# Editing a minibinder against molybdenum cofactor biosynthesis protein B

A methionine stands out from one helix of this target, offering a flexible, nonpolar side chain for a binder to settle against. The protein is molybdenum cofactor biosynthesis protein B from Bacillus cereus, and the methionine belongs to a hydrophobic patch bordered by glutamates and lysines.

Target sequence: MSVTEHKKQAPKEVRCKIVTISDTRTEETDKSGQLLHELLKEAGHKVTSYEIVKDDKESIQQAVLAGYHKEDVDVVLTNGGTGITKRDVTIEAVSALLDKEIVGFGELFRMISYLEDIGSSAMLSRAIGGTIGRKVVFSMPGSSGAVRLAMNKLILPELGHITFELHRQ

Starting minibinder, 89 residues: DDVEEFREIFSGPEAARLRGRYGRLIARYMRAYERYRETGDREAYAEAVETLERLMSEVAREVAEEPELLPILIRLFQLYMRQSIRLQQ

All structures here are modeled, so read every effect on binding as a prediction, not a measurement.

The starting binder relies mainly on helix 4. Its Leu70, Leu73, Ile74, Phe77, Met81 and Ile85 cover the patch, while its Arg82 and Arg86 pair with target Glu158 and Glu165. Edits are always to the binder, and each variant is compared with the parent sequence, meaning the best design so far. Residues numbered 100 or above are the target's, and lower numbers are the binder's unless marked otherwise.

## Variant 1: positions 77, 78 and 81

With p.Phe77Val, p.Gln78Thr and p.Met81His, the design ranks far worse. In the parent sequence, Phe77 rests against target Gly104, Phe105, Leu108 and Leu154, Gln78 hydrogen-bonds to the Lys153 backbone, and Met81 meets Ile102, Glu158 and Ile162. The variant cannot be placed reliably on the target. Lost nonpolar bulk and the poor helix propensity of valine and threonine are plausible causes.

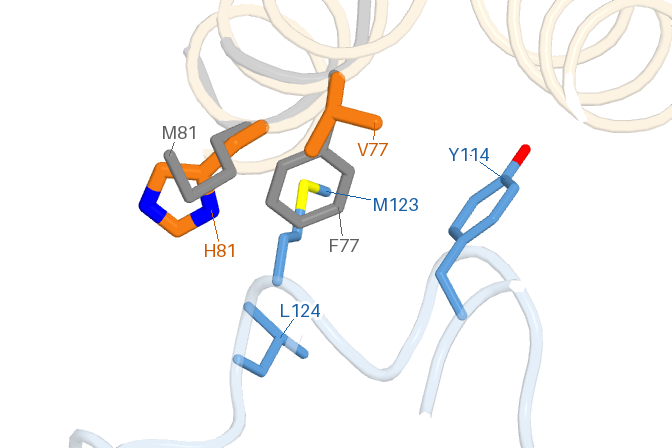
Edits p.Phe77Val and p.Met81His, with the old binder overlaid on the new pose, old side chains in gray, new ones in orange, and target Tyr114, Met123 and Leu124 in blue. The close-ups each come from a single predicted structure, whose polar contacts are dashed; the text follows the consensus of the predictions, so the two can differ.

## Variant 2: positions 60, 74 and 82

Combining p.Ala60Tyr, p.Ile74Thr and p.Arg82His is predicted to be severely damaging. Beforehand, Ala60 on helix 3 only grazes target Met111, Ile74 covers Ile112, and Arg82 engages both Glu158 and His161. No trustworthy complex emerges afterward. Threonine is more polar than isoleucine, and histidine is short and mostly uncharged, so either could undermine helix 4's grip.

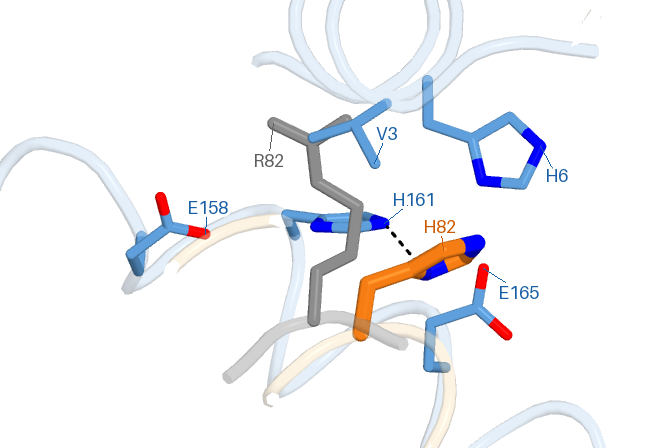
Edit p.Arg82His with target Val3, His6, Glu158, His161 and Glu165.

## Variant 3: positions 2, 34 and 78

The set p.Asp2Glu, p.Glu34Arg and p.Gln78Arg comes out ahead in the prediction. Positions 2 and 34, on helices 1 and 2, have no lasting contact with the target in either form. Arg78 does what glutamine does, bonding to the target's Lys153 backbone and lying against Pro157 and Glu158. Positive charge near Glu158 may help, but the contacts do not explain the gain. All three edits carry forward.

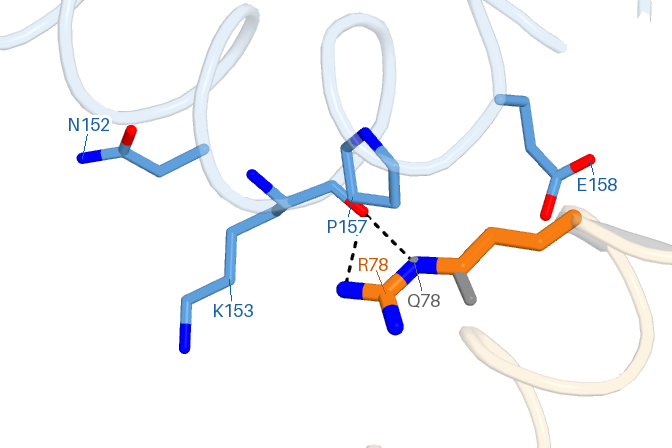
Edit p.Gln78Arg beside target Asn152, Lys153, Pro157 and Glu158.

## Variant 4: positions 26, 82 and 85

A design carrying p.Ile26Tyr, p.Arg82Lys and p.Ile85Ala is expected to be a much weaker binder. Ile26 lies off the interface on helix 2, whereas Arg82 pairs with target Glu158 and Ile85 covers Ile162 and Leu166. The new binding mode is uncertain. Alanine probably leaves that hydrophobic spot uncovered, though the other edits may contribute.

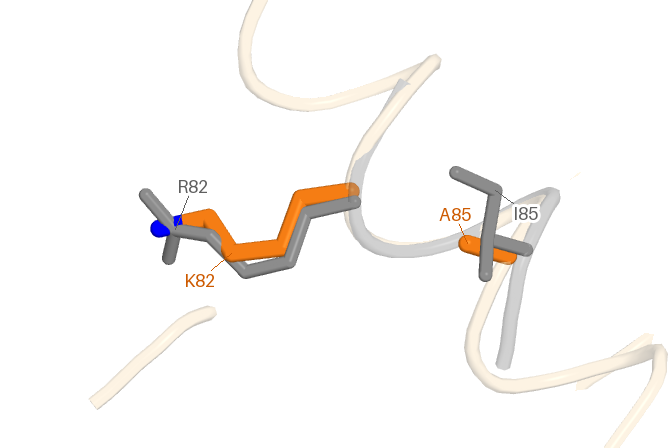
Edits p.Arg82Lys and p.Ile85Ala, with the old binder overlaid on the new pose and no target residue near enough to draw.

## Variant 5: positions 30, 36 and 60

Together, p.Met30Glu, p.Tyr36Trp and p.Ala60Arg are computed to be highly favorable. Positions 30 and 36 on helix 2 stay off the interface. Where Ala60 has no steady partner, Arg60 lies against target Met111 and Glu107 and forms a salt bridge with the latter.

Arginine suits such a boundary, with a hydrocarbon stem for the methionine and a charged tip for the glutamate. It is the likeliest contributor, although this variant does not isolate it. All three edits join the parent sequence.

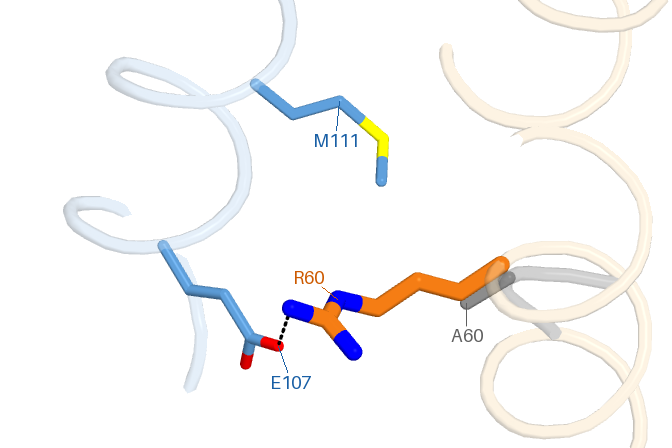
Edit p.Ala60Arg with target Glu107 and Met111.

## Variant 6: positions 70, 86 and 89

Introducing p.Leu70Ile, p.Arg86Lys and p.Gln89Tyr leaves the design far behind in the prediction. Leu70 spans target Met111, Ile112, Leu115 and Glu116, while isoleucine, branching closer to the backbone, keeps only Met111 and Leu115. Lys86 still touches Glu165 but loses the salt bridge. Terminal Tyr89 adds a hydrogen bond to the Arg168 backbone, and the two chains' N-terminal regions meet, apparently without making up for the losses.

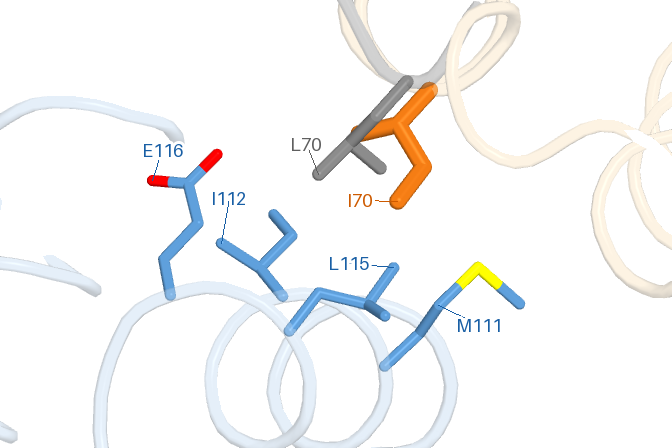
Edit p.Leu70Ile among target Met111, Ile112, Leu115 and Glu116.

## Variant 7: position 78

On its own, p.Arg78His ranks slightly better. Histidine preserves the bond to the target's Lys153 backbone and the contact with Pro157 and Glu158, so a full positive charge seems unnecessary here. Nearby, Phe77 picks up Leu154 and Arg82 hydrogen-bonds to His161, while Met81 loses Leu154 and Ile162. The small gain may reflect this resettling of neighbors. His78 is kept.

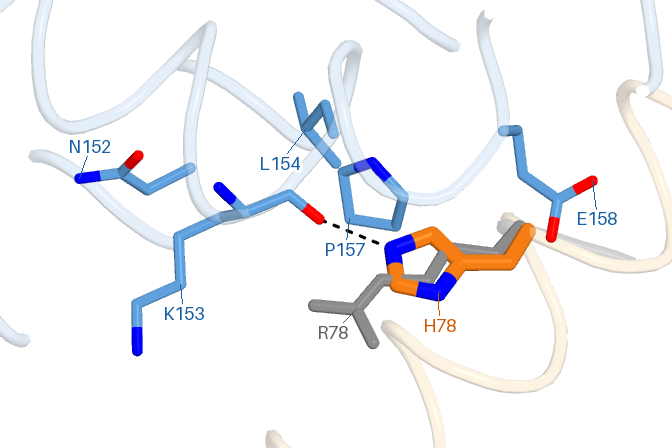
Edit p.Arg78His near target Lys153, Leu154, Pro157 and Glu158.

## Variant 8: positions 36, 60 and 88

The trio p.Trp36Tyr, p.Arg60Gln and p.Gln88Ala is computed to be very unfavorable. Gln60 retains target Met111 but gives up Glu107, and Ala88, near the end of helix 4, no longer reaches Lys100. Position 36 stays out of contact. Losing contacts at separate edges of the site could explain the drop, but each edit's share is unknown.

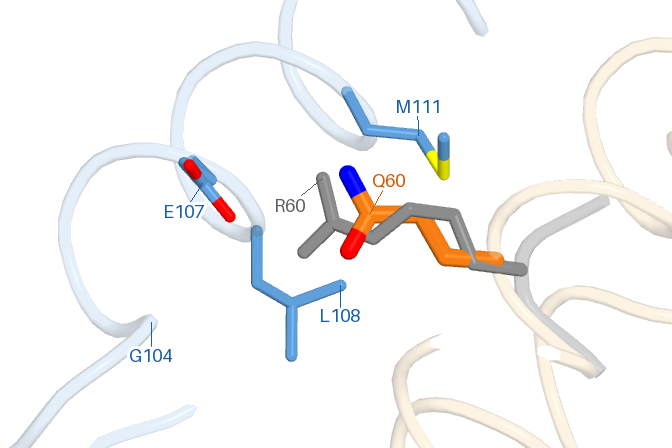
Edit p.Arg60Gln with target Gly104, Glu107, Leu108 and Met111.

## Variant 9: position 26

The edit p.Ile26Met is predicted to be tolerated, with essentially no change in rank. Neither side chain engages the target from helix 2, and both are nonpolar, which probably makes the exchange easy. Elsewhere, Glu53 and Tyr80 gain target Val103, while Ile74 loses Lys153 and Phe77 loses Gly104. The parent sequence stays as it is.

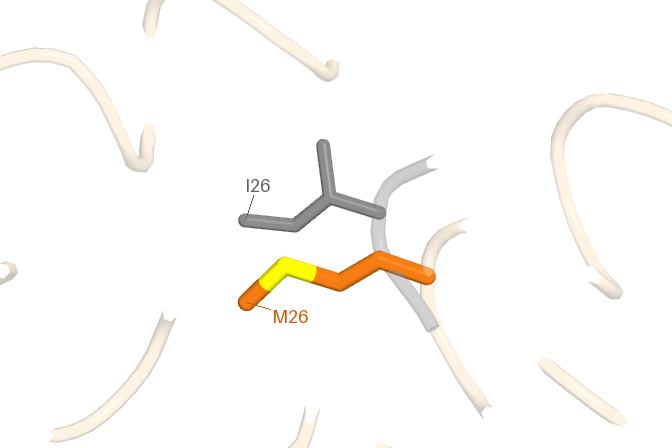
Edit p.Ile26Met, with no target residue close enough to show.

## Variant 10: position 61

With p.Arg61Glu, the design is expected to be a far weaker binder. This helix 3 position has no persistent target contact before or after, so direct contacts do not explain the result. Its neighbor Arg60 does lose target Met111. Reversing the charge might disturb the helix's own electrostatics or disfavor its approach to the acidic Glu107.

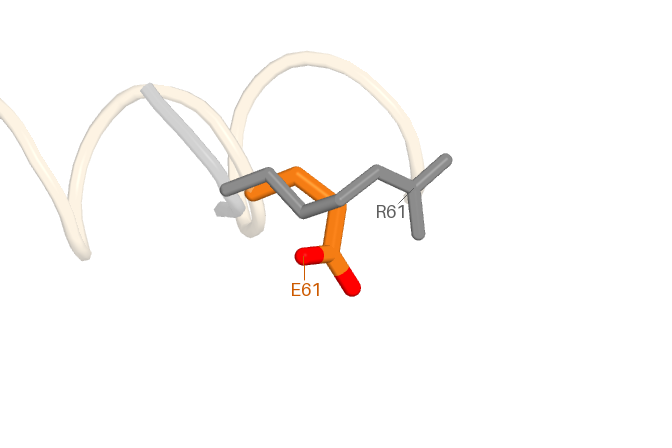
Edit p.Arg61Glu, with no target residue within drawing range.

## Variant 11: position 82

Taken alone, p.Arg82Lys ranks worse. Lysine keeps the salt bridge to target Glu158 and still leans on His161, but the hydrogen bond to that histidine disappears. Arginine's broad guanidinium group can serve several partners at once, which suggests that charge is only part of its job. Contacts also shift elsewhere, including Leu70 losing Glu116, so the missing bond may not be the whole cause.

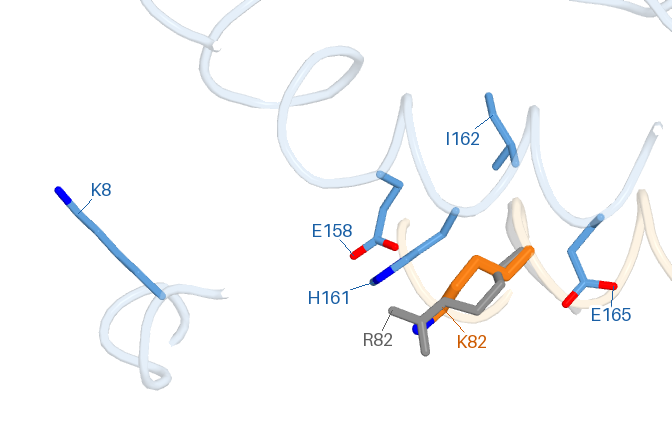
Edit p.Arg82Lys with target Lys8, Glu158, His161, Ile162 and Glu165.

## Variant 12: positions 77, 78 and 82

Making p.Phe77Leu, p.His78Arg and p.Arg82Lys together is predicted to be highly damaging. The model finds no dependable arrangement for the complex. Separately, arginine at 78 is only slightly inferior, and lysine at 82 ranks worse but still docks. Suspicion therefore falls on leucine, which lacks the broad ring that Phe77 sets against target Gly104, Phe105 and Leu108, though the edits may also compound one another.

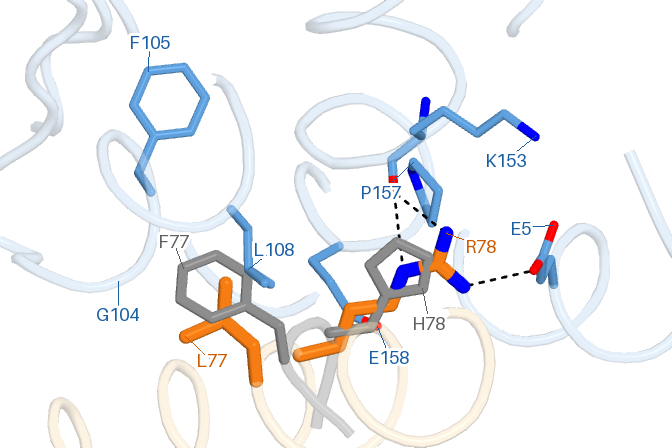
Edits p.Phe77Leu and p.His78Arg near target Gly104, Phe105, Leu108, Lys153, Pro157 and Glu158.

## Variant 13: position 89

The p.Gln89Arg variant comes out about level in the prediction. The terminal glutamine only brushes target Glu165, Leu166 and Gln169, and arginine merely skims Gln169. Neighboring Gln88 gains a hydrogen bond to Thr131 without evident benefit. A loosely held chain end probably contributes little with either side chain, and the edit is not adopted.

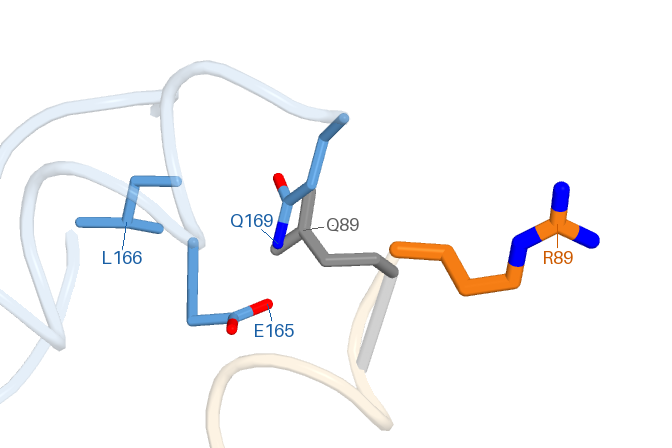
Edit p.Gln89Arg beside target Glu165, Leu166 and Gln169.

## Variant 14: positions 38, 73 and 78

The combination of p.Glu38Arg, p.Leu73Ile and p.His78Arg is computed to be unfavorable. Position 38 on helix 2 remains off the interface, Ile73 keeps target Leu108, and Arg78 keeps histidine's partners. However, Leu70 loses Ile112 and Ile74 loses Lys153. A subtle repacking of helix 4 is possible, but the edited residues' own contacts offer no explanation.

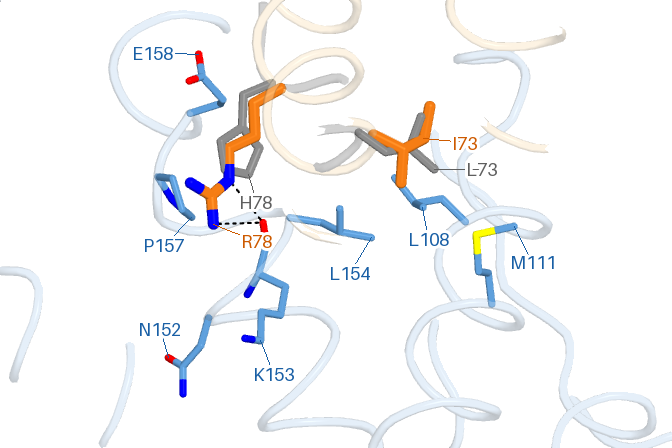
Edits p.His78Arg and p.Leu73Ile with target Leu108, Met111, Lys153, Pro157 and Glu158.

## Variant 15: position 60

By itself, p.Arg60Gln gives what is expected to be a weaker binder. Glutamine still touches target Met111 but, being neutral, cannot form the salt bridge with Glu107. This isolates position 60 and supports a role for that charge pair. The drop is smaller than in variant 8, suggesting that the edit at 36 or 88, or both, adds a cost there.

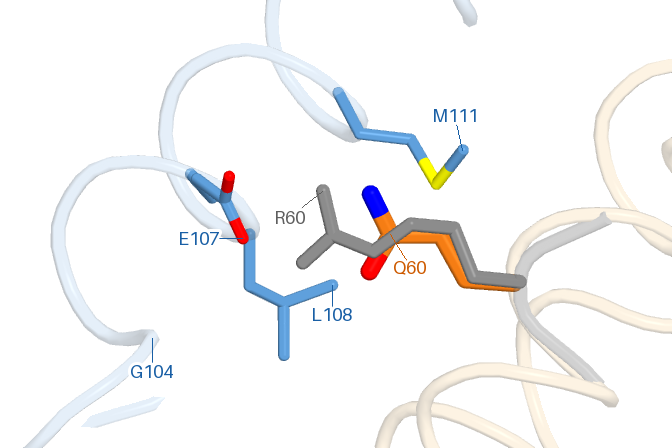
Edit p.Arg60Gln alongside target Gly104, Glu107, Leu108 and Met111.

## Variant 16: positions 60, 78 and 89

After p.Arg60Asn, p.His78Asn and p.Gln89Ala, the design ranks much worse. Asn60 loses target Glu107 and hardly reaches Met111. Asn78 holds the Lys153 backbone bond and the Glu158 contact but leaves Pro157, while position 89 stays marginal. Asparagine may simply offer too little reach and packing surface at 60 and 78.

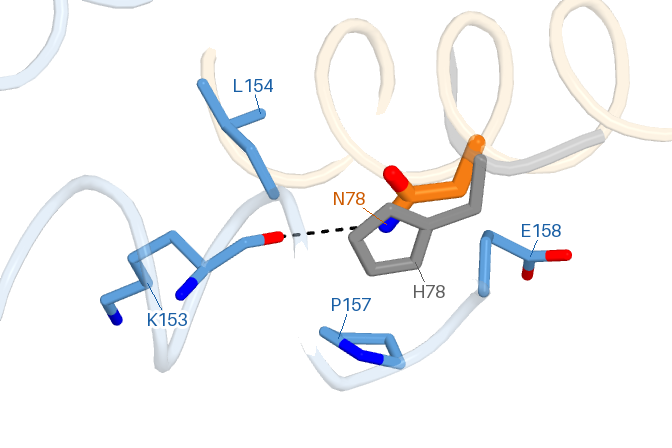
Edit p.His78Asn with target Lys153, Leu154, Pro157 and Glu158.

## Variant 17: positions 73, 77 and 88

The edits p.Leu73Ile, p.Phe77Ile and p.Gln88Asp come out far behind in the prediction. In the parent sequence, Leu73 and Phe77 share target Leu108, and Gln88 rests on Lys100. The variant's placement is too uncertain to tell whether aspartate pairs with that lysine. As in variants 1 and 12, removal of the aromatic ring is a plausible cause that is not tested alone.

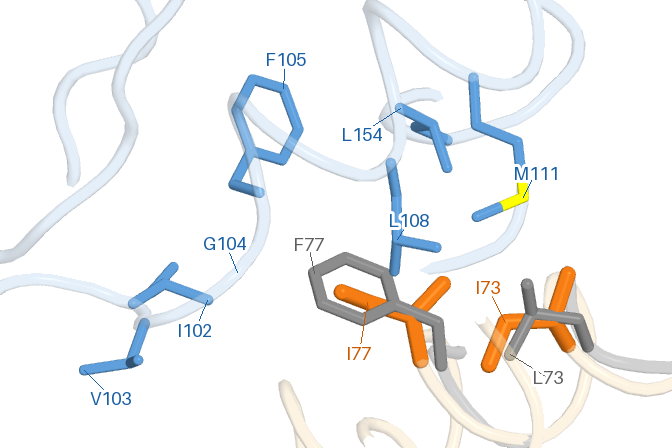
Edits p.Phe77Ile and p.Leu73Ile near target Ile102, Gly104, Phe105, Leu108, Met111 and Leu154.

## Variant 18: positions 70, 74 and 81

Jointly, p.Leu70Tyr, p.Ile74Leu and p.Met81Tyr are computed to be strongly unfavorable. Leu70 and Ile74 originally meet at target Ile112, and Met81 fits against Ile102, Phe138 and Glu158. No convincing docking remains after the edits. Rigid tyrosine rings may crowd spaces suited to leucine and flexible methionine, so extra bulk need not mean better packing.

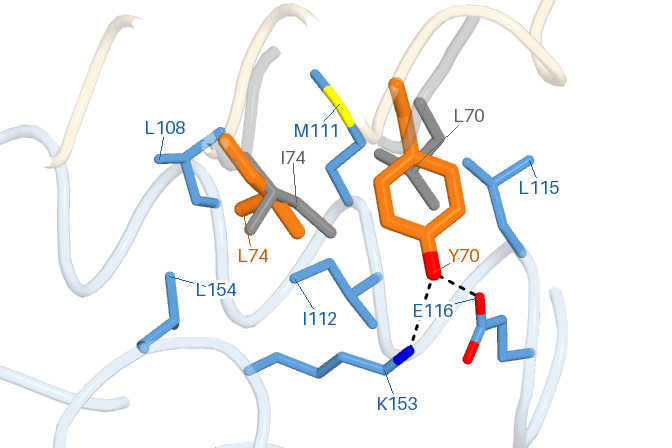
Edits p.Leu70Tyr and p.Ile74Leu among target Met111, Ile112, Leu115, Glu116 and Lys153.

## Variant 19: position 85

The single edit p.Ile85Lys is predicted to be very damaging. Ile85 nestles against target Thr131, Ile162 and Leu166, and with lysine the binder has no well-defined position. The likely reason is the cost of burying a charge on a largely nonpolar surface. Alanine in variant 4 is also consistent with a need for hydrophobic bulk here.

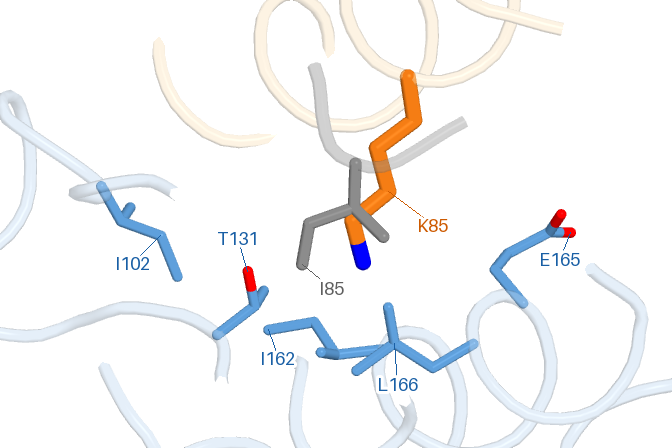
Edit p.Ile85Lys with target Ile102, Thr131, Ile162, Glu165 and Leu166.

## The resulting design

Variant 7 is the best overall and ranks far better than the start, with a confidently predicted interface. Relative to the starting sequence, it carries p.Asp2Glu, p.Met30Glu, p.Glu34Arg, p.Tyr36Trp, p.Ala60Arg and p.Gln78His.

Final sequence: DEVEEFREIFSGPEAARLRGRYGRLIARYERAYRRWRETGDREAYAEAVETLERLMSEVRREVAEEPELLPILIRLFHLYMRQSIRLQQ

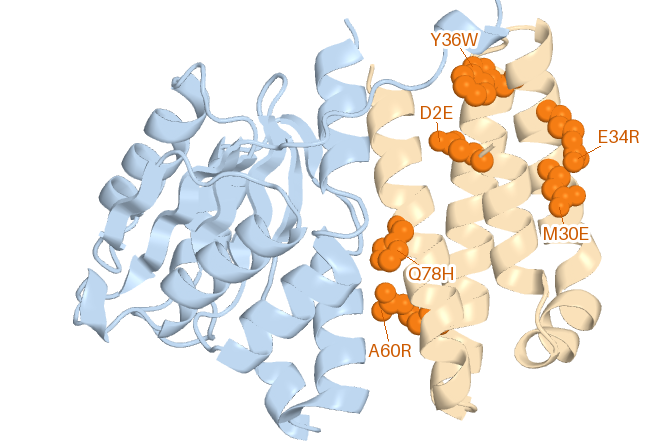
The whole final complex, with the target in pale blue, the binder in pale orange and side chains that differ from the start as orange spheres.

## What this target wants

The predictions favor a helix with a closely fitted nonpolar face: binder Leu70, Leu73 and Ile74 along the target helix bearing Met111, aromatic Phe77 against Phe105 and Leu108, flexible Met81 by Ile102, and Ile85 on Ile162 and Leu166. Of these, only position 85 is tested alone, so support for the rest comes from combined edits.

Around that face, they favor long, positive side chains that reach the target's glutamates, especially Arg60 for Glu107 and Arg82 for Glu158 and nearby His161. Arg86 probably does similar work at Glu165. Position 78 suits a hydrogen-bond donor for the Lys153 backbone that also covers Pro157, with histidine narrowly preferred to arginine.

The predictions argue against a shorter, neutral residue at 60, glutamate at 61, and lysine at 82 or 85. Less directly, they discourage replacing the ring at 77 with an aliphatic side chain or crowding tyrosines into positions 70 and 81.